# Binder positions facing the Lsd1 surface: questions and answers

Target, fatty acid synthase alpha subunit Lsd1: MSQQADSEKVALEYLAQQQAQSLVRQTGIGVDIELIADINIENETFIERNFTAAEQEYCWARPNPHASFAGKWCAKEAVIKAVSSADLEHEKVWVKGSAAPLIDIEITIGASGAPMVVLHGEAKEAVEKTGVTQIKVSISHIDKFAIATAIANMW

Starting binder: QSEREKQIDIHRKALRYLVRQPMTDRNVNLLANISFGLRQLVGYDEMKEFVKRLMGANKRADPAQYQEIARELRAKGFDPLLKIVLAPQ

A model of the two together, with the target as the first chain:
Amino acid sequence: MSQQADSEKVALEYLAQQQAQSLVRQTGIGVDIELIADINIENETFIERNFTAAEQEYCWARPNPHASFAGKWCAKEAVIKAVSSADLEHEKVWVKGSAAPLIDIEITIGASGAPMVVLHGEAKEAVEKTGVTQIKVSISHIDKFAIATAIANMW
Amino acid sequence: QSEREKQIDIHRKALRYLVRQPMTDRNVNLLANISFGLRQLVGYDEMKEFVKRLMGANKRADPAQYQEIARELRAKGFDPLLKIVLAPQ
């Protein structure tokens, strides 16, 4: 109908005019590198606080469990940095008074064998507010070091 | 009607009109940005369901327009929104 179409067109024109002053959508990037030895896998409290049961089961099954834990730790930190980088308007994405619990940033293995990010709890809620809808990670380790990169795509 | 509810209504109306327009570079960017704005107002799940229903109706009423939207979202790299658009009804 003419009146409904006019109302919808006006709504689009209103929002389009406001967007002419908007920031361009962005991709966030994060990187983290750690000495594998700095990740204390012998401390049960540290492991239980920061890694899901599924993550622990996976890491202990690897040829080098210490490096695997360090890799997932790096990935969680890289994700935090990538999301913060993507949301220029909300630089304190992760916190009203504390860092996101790293256990809520779960690093799983996707169907292709590549690492995947699954968000839970406070981390999921925080990221949903930012407009980030896709997070990808890559993990590597060599010698004494683990490194991870993350990208966080907004639309 | 609260200001938030007015903004939700405006975003929904704008999206209904926009998906019937030619998908110029400007309009593809608007589609992504207004969908993001709706997400900020109602959350991801409600935004996703609105866009799915809207695009399902578009696919039935104007398959060529639906394909143009999907093609342009893919070309611009708006993969998360493209996934919603391609989702089965």

The structures and the binding outcomes described here are all computed; read them as predictions, not as laboratory results.

## Helix 1 and the far end of helix 2

Q: Trial 1 makes two swaps in the starting binder, I10V in helix 1 and R39Y in helix 2. How does the pair fare?

A: It is inferior by the score, so the starting binder stays the current lead. I10 lies against the target's A11, Y14 and L15, while R39 only grazes G131 and W155. Neither new side chain is placed with confidence. Valine is smaller than isoleucine and may fill that nonpolar patch less well, but the two swaps came together and their effects can't be separated.

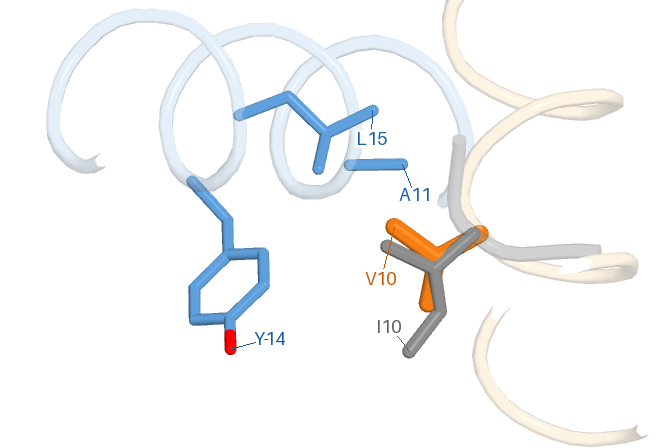
Close-up of I10V, with the old side chain gray, the new one orange and the target's A11, Y14 and L15 in blue. These views use one predicted model apiece and draw its polar contacts as dashes; the text follows the consensus of the predictions, so the two can differ.

## The middle of helix 2

Q: Trial 2 swaps two helix 2 residues of the starting binder, N33T and F36W. What happens?

A: The pair is superior by the score and becomes the current lead. N33 had a hydrogen bond to the target's Q19 and also touched R25; T33 sits against W155 instead. F36 rested on G131, M154 and W155, whereas W36 contacts T130 and G131 and hydrogen-bonds to the backbone of K129 and T130. A likely reason is that tryptophan keeps an aromatic surface and adds a polar group, though T33 may contribute too.

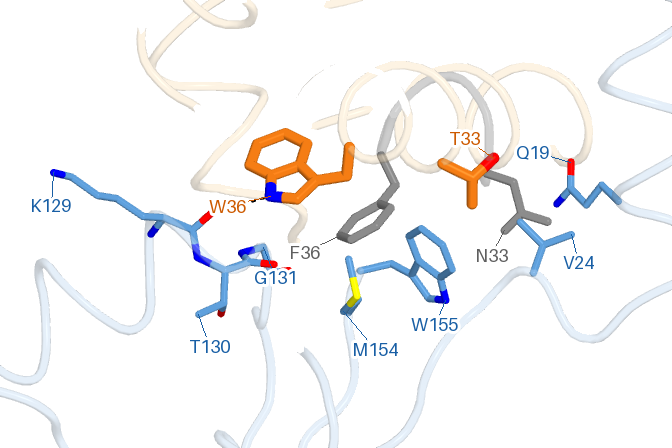
Close-up of F36W and N33T beside the target's Q19, K129, T130, G131 and W155.

Q: Trial 3 takes the current lead and swaps W36L in helix 2 and F78T in the loop before helix 5. Better or worse?

A: Inferior by the score; the current lead stands. W36 had its backbone hydrogen bonds to K129 and T130, and F78 lay against the target's W155. The model commits to no position for either replacement. Leucine's side chain can't hydrogen-bond, and threonine is smaller and more polar than phenylalanine, so either swap could be to blame.

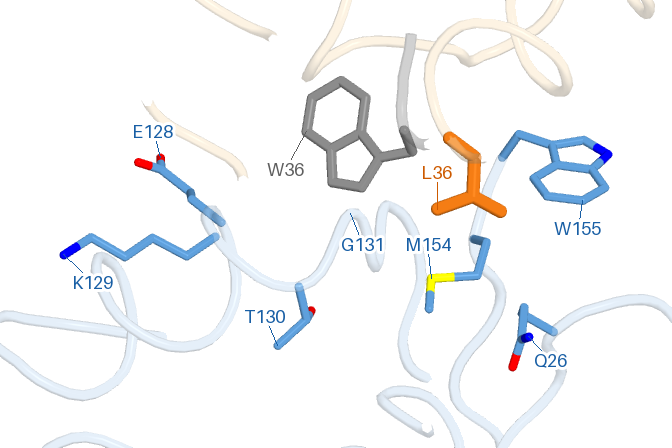
Close-up of W36L beside the target's K129, T130, G131 and W155.

Q: Trial 4 tests position 36 by itself, with W36M on the current lead. Does methionine serve there?

A: By the score this single swap is inferior, and W36 is kept. Here the loss belongs to position 36 alone. Methionine is nonpolar and flexible, but it has neither the aromatic ring nor the polar group that tryptophan offers to T130, G131 and the backbone nearby. That probably explains the result, although the new side chain's own placement is uncertain.

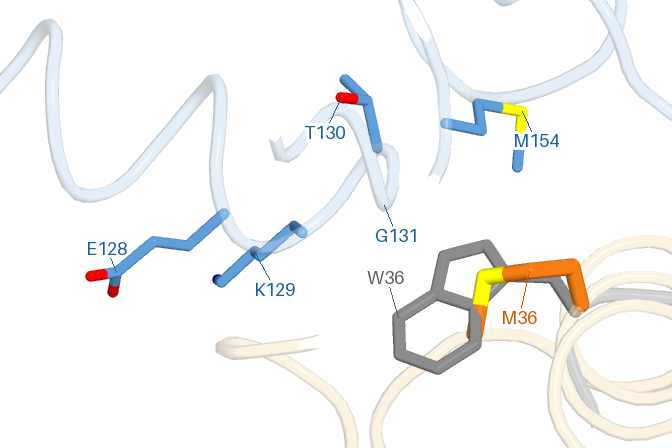
Close-up of W36M, laid onto the earlier design's pose, beside the target's K129, T130 and G131.

## Helix 1, helix 2 and the loop at 78

Q: Trial 5 makes three swaps in the current lead: Y17V and L18V in helix 1, and R39F in helix 2. What is the verdict?

A: Far inferior by the score, so none is carried forward. Y17 touches the target's E8, K9 and L12, and L18 also meets L12. In this lead, R39 forms a salt bridge with D87 and lies against H90. No reliable placement emerges for the three new residues. Phenylalanine has no charge to offer D87, and both valines are smaller than what they replace; the trial doesn't show which change costs most.

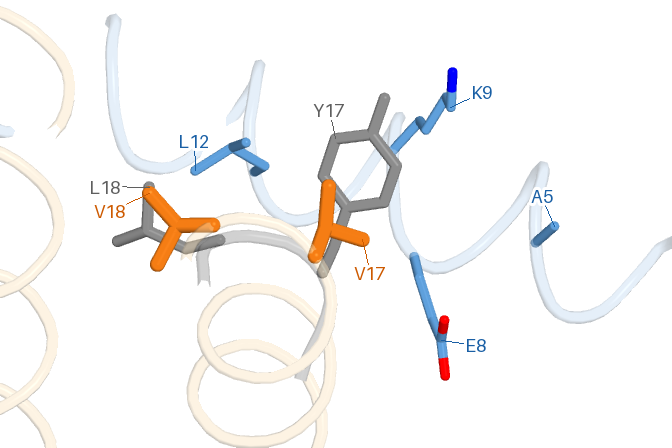
Close-up of Y17V and L18V beside the target's A5, E8, K9 and L12.

Q: Trial 6 combines I34M and Q40R in helix 2 with F78I in the loop. Where does that leave the design?

A: It is far superior by the score and becomes the current lead. M34 still rests on the target's L15, and I78 still rests on W155. The clearest change is at position 40: Q40 had only slight contact with D87 and E89, while R40 forms a salt bridge with E89, hydrogen-bonds to H90 and touches V24. Opposite charges make R40 a plausible contributor, but the gain belongs to the trio.

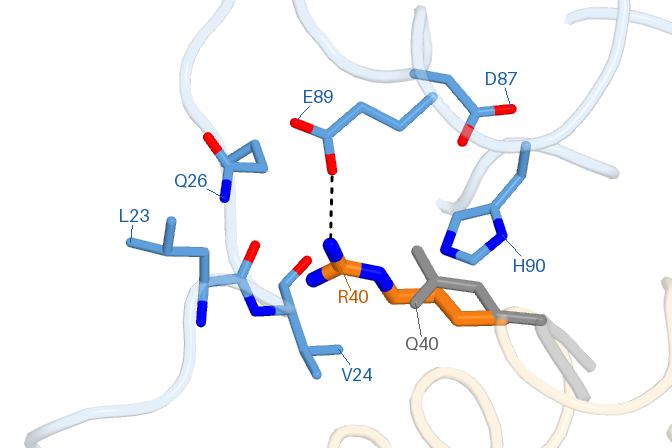
Close-up of Q40R beside the target's V24, D87, E89 and H90.

Q: Trial 7 swaps R16K in helix 1 and A32V in helix 2. Do these conservative changes matter?

A: They do: the pair is inferior by the score, and the current lead is unchanged. Position 16 still meets the target's E8, and position 32 still meets W155. Elsewhere, T33 loses a hydrogen bond to W155, and W36 loses both its contact with T130 and its hydrogen bond to that residue's backbone. The added bulk of V32 may disturb its neighbours, but R16K can't be cleared.

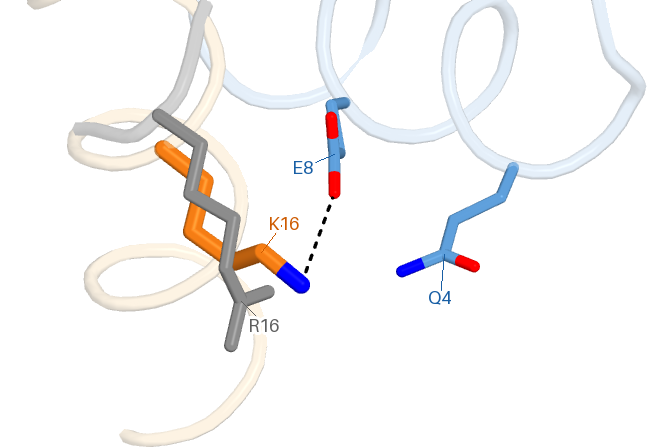
Close-up of R16K beside the target's Q4 and E8.

## Helix 5, helix 1 and the helix 2 contacts

Q: Trial 8 makes one swap, P80L in helix 5. What does leucine do there?

A: The result is superior by the score, and L80 joins the current lead. P80 touched the target's E128, G131 and T133; L80 touches E128 and K129. R39 gives up its salt bridge with D87 but gains a hydrogen bond to the backbone of A86 and contact with L88, while N29 now reaches W155. Hydrogen bonds from T33 to W155 and from W36 to the backbone of T130 disappear. Contacts are traded rather than simply added, so they don't fully explain the gain.

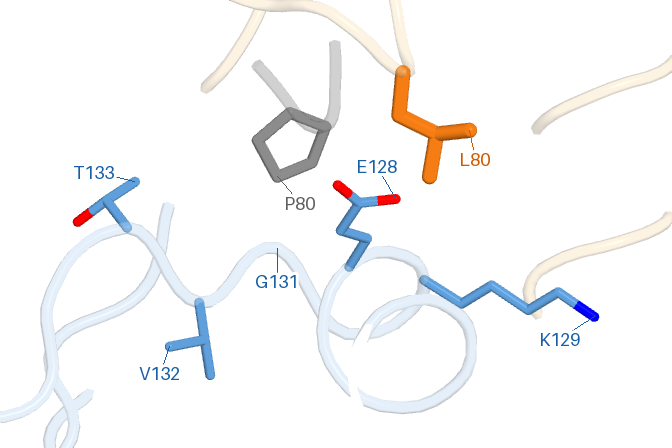
Close-up of P80L beside the target's E128, K129, G131 and T133.

Q: Trial 9 brings in three aromatic residues: H11Y in helix 1, with T33F and R40F in helix 2. How do they do?

A: Far inferior by the score, and the current lead remains. H11 lies on the target's L15 and T33 on Q19; R40 now contacts Q26 and hydrogen-bonds to the backbone of W155. The new side chains have no dependable positions. Phenylalanine at 40 can neither carry a charge nor make that hydrogen bond, a plausible part of the loss, but three changes are mixed here.

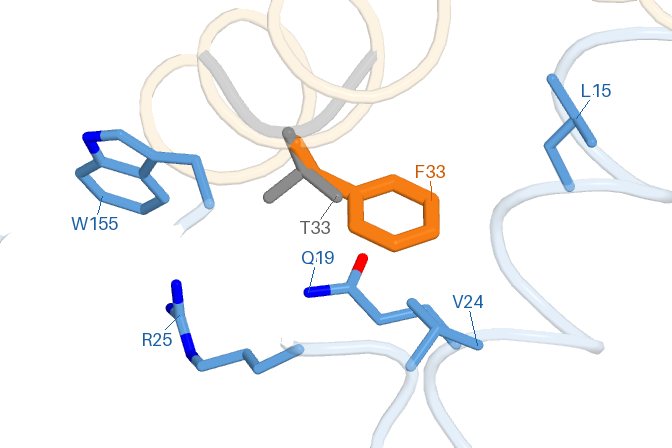
Close-up of T33F, laid onto the earlier design's pose, beside the target's L15, Q19, R25 and W155.

Q: Trial 10 enlarges two alanines, A14I in helix 1 and A32L in helix 2. Is there room?

A: Apparently not for both: the pair is far inferior by the score, and both alanines stay. A14 sits against the target's A11 and L12, and A32 against W155. Crowding is the likely reason, since both replacements are much bulkier, but their positions are unsettled and the cost can't be assigned to one of them.

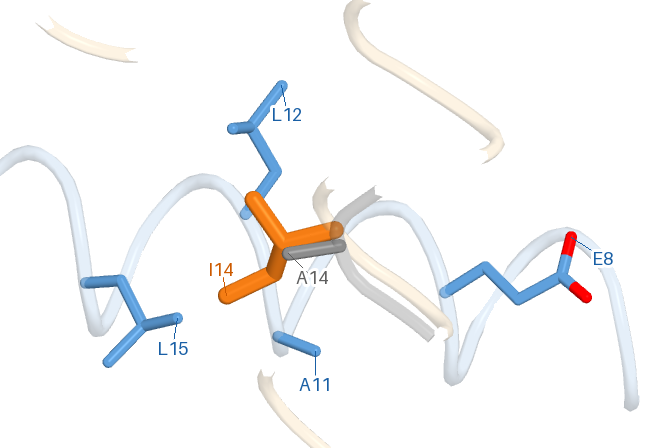
Close-up of A14I, laid onto the earlier design's pose, beside the target's E8, A11, L12 and L15.

Q: Trial 11 puts W36R in helix 2 and L80P in helix 5. What is the outcome?

A: Far inferior by the score; the current lead holds. W36 hydrogen-bonds to the backbone of K129 and rests on T130, G131 and W155, while L80 meets E128 and K129. Neither replacement has a trustworthy pose. Arginine can hydrogen-bond, but it lacks an aromatic ring and brings positive charge near K129. L80P also reverses the trial 8 swap, so the loss may be shared.

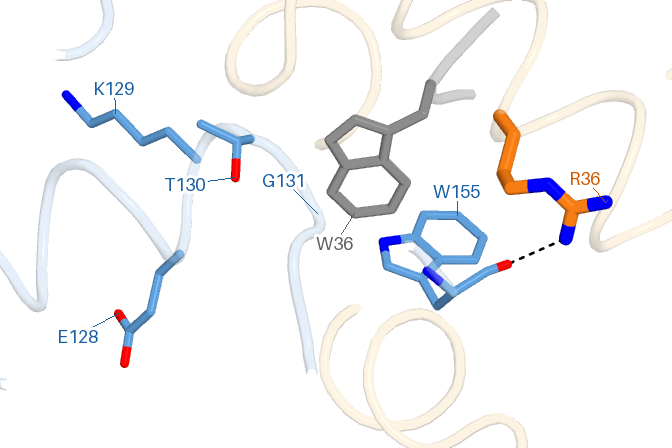
Close-up of W36R beside the target's E128, K129, T130, G131 and W155.

Q: Trial 12 makes A32Y the only change, in helix 2. Can a large aromatic work there?

A: By the score it is far inferior, so A32 stays. Yet Y32 appears to gain contacts: it hydrogen-bonds to the backbone of G131 and touches G131, T133 and W155. Meanwhile R39 loses its contacts with A86 and L88 but regains a salt bridge with D87, and R40 loses its hydrogen bond to the backbone of W155. Tyrosine's bulk may displace these neighbours, a cost that counting its own contacts would miss.

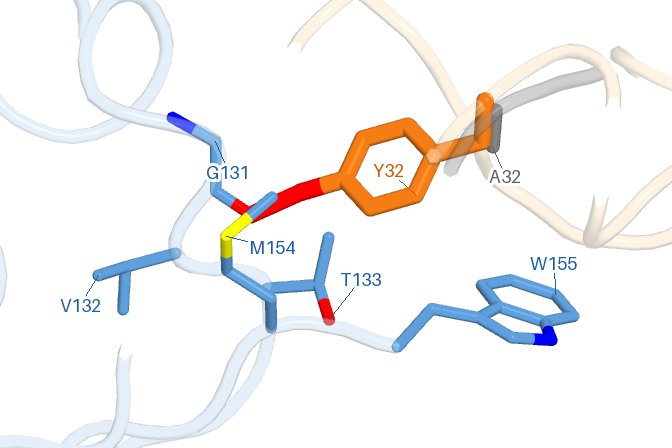
Close-up of A32Y beside the target's G131, T133, M154 and W155.

Q: Trial 13 pairs H11Y in helix 1 with T33S in helix 2. Does the design change in rank?

A: Hardly: it is level by the score, and the current lead is retained. Y11 rests on the target's L15 as H11 did, and S33 hydrogen-bonds to Q19, which T33 merely touched. Serine is small and polar like threonine, which fits the near-tie, though offsetting effects are possible.

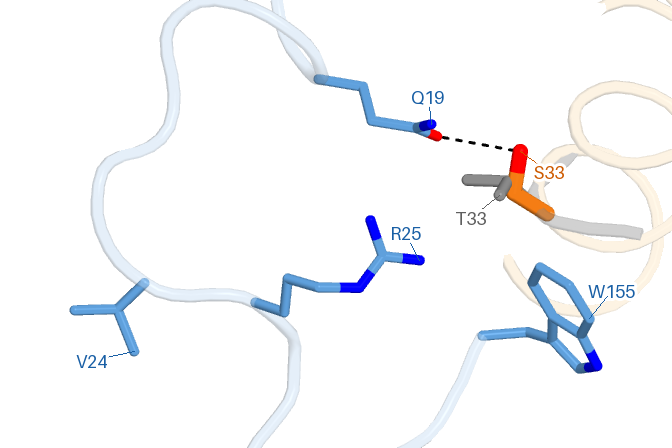
Close-up of T33S beside the target's Q19, V24, R25 and W155.

Q: Trial 14 swaps K13F in helix 1. What does losing the lysine do?

A: This swap alone is far inferior by the score, and K13 is kept. K13 lies against the target's E8, where its positive charge suits the glutamate. Phenylalanine is uncharged, which probably hurts, though its placement is unclear.

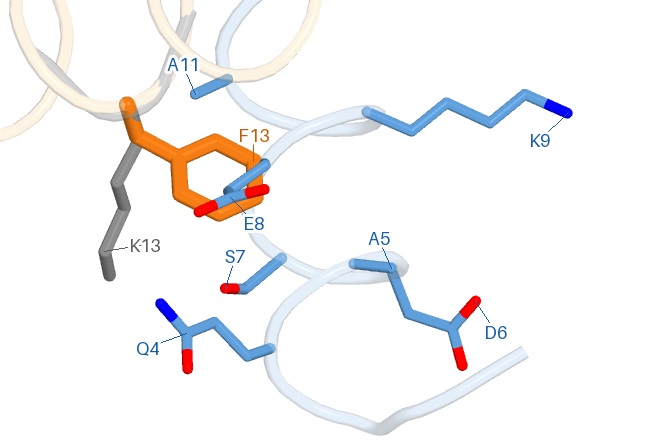
Close-up of K13F, laid onto the earlier design's pose, beside the target's A5, E8, K9 and A11.

Q: Trial 15 isolates position 40 in helix 2 with R40Y. Can tyrosine stand in for arginine?

A: No; the design is far inferior by the score, and R40 remains. In the current lead, R40 touches the target's Q26 and hydrogen-bonds to the backbone of W155. Tyrosine can also hydrogen-bond, but it is uncharged and shaped differently. Losing the positive charge near E89 is one plausible reason, and the model gives no firm pose to check it.

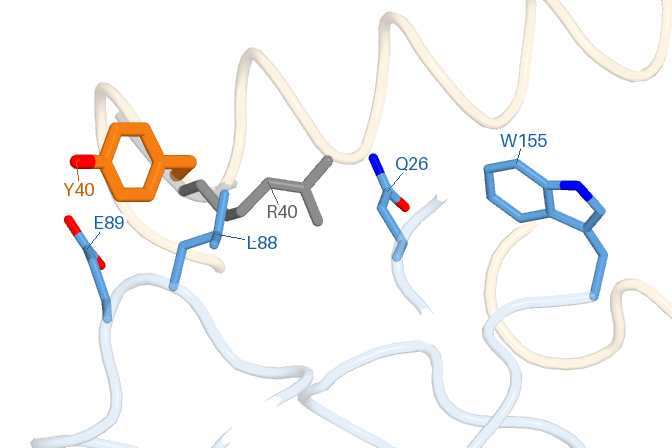
Close-up of R40Y beside the target's Q26, L88, E89 and W155.

Q: Trial 16 swaps Q7F near the start of helix 1. Does a greasy aromatic help at this edge?

A: It is far inferior by the score, so Q7 stays. Q7 makes only marginal contact with the target's Y14 and L15, and F7 has no confident position. The contacts don't explain so large a drop.

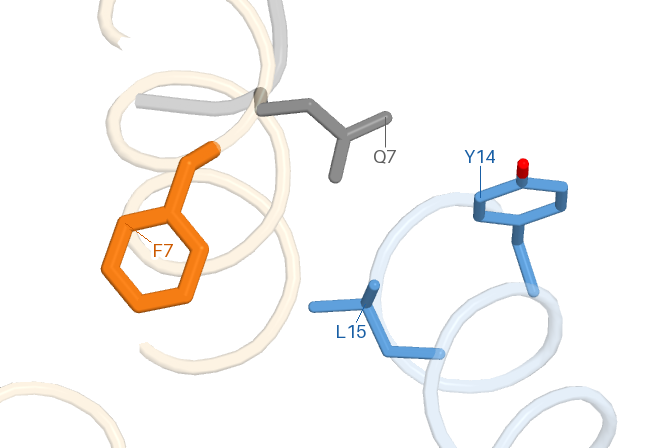
Close-up of Q7F, laid onto the earlier design's pose, beside the target's Y14 and L15.

Q: Trial 17 combines Q7F and Y17K in helix 1 with I78V in the loop. What comes of it?

A: The trio is far inferior by the score, and the current lead is untouched. Q7F is already harmful alone in trial 16, so it may account for much of this. Y17 meets the target's E8, K9 and L12, and I78 meets W155. Lysine at 17 would bring positive charge near K9, but the separate effects of Y17K and I78V remain unknown.

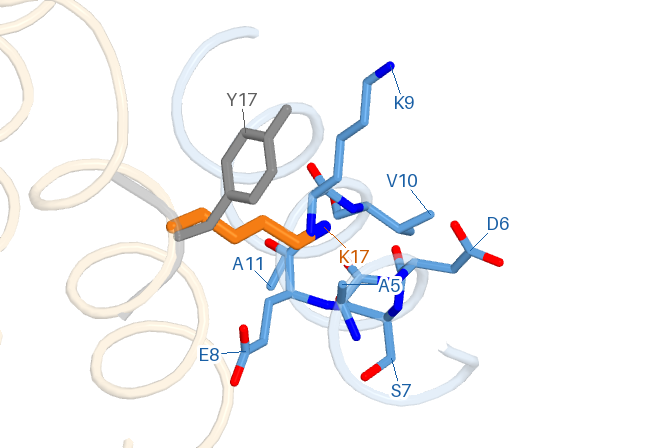
Close-up of Y17K, laid onto the earlier design's pose, beside the target's A5, E8, K9 and A11.

## The whole interface

The best design overall is the one reached in trial 8. It differs from the starting binder by N33T, I34M, F36W, Q40R, F78I and P80L, and is far superior to it by the score.

Best design: QSEREKQIDIHRKALRYLVRQPMTDRNVNLLATMSWGLRRLVGYDEMKEFVKRLMGANKRADPAQYQEIARELRAKGIDLLLKIVLAPQ

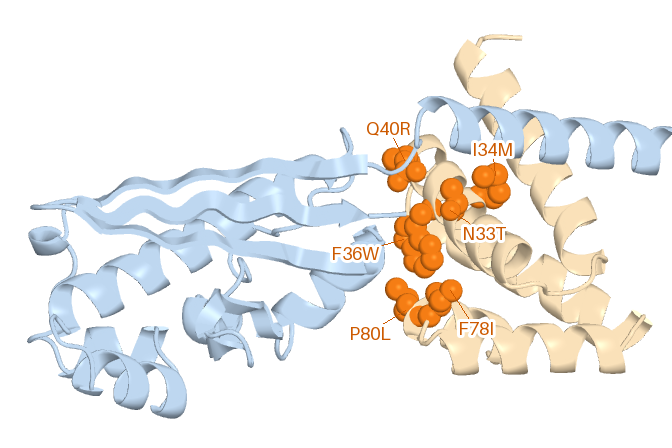
The whole complex, with the target pale blue, the binder pale orange and the side chains that differ from the start shown as orange spheres.

What does this target want from a binder? The predictions favor a helix 1 that sets nonpolar side chains (I10, A14, L18) against the target's A11, L12, Y14 and L15, and positive ones near E8. K13 has the clearest support, because K13F fails alone. R20 forms a salt bridge with E8 but is never varied.

In helix 2, they favor tryptophan at 36, which combines an aromatic ring with a hydrogen bond to the target's backbone; methionine fails there alone, and leucine and arginine fail in pairs. Arginine suits position 40, where tyrosine fails alone. It also looks useful at 39, near D87 and E91, though swaps there were tested only in groups. Position 32 should stay small: tyrosine fails alone, and valine and leucine fail in pairs. Position 33 seems to accept threonine or serine.

Against W155, isoleucine at 78 belongs to a successful trio, so its own value is unproven. Leucine at 80 is favored over proline by a direct test. Above all, avoid adding bulk or aromatic rings merely to gain contacts: Q7F and A32Y both carry large predicted penalties.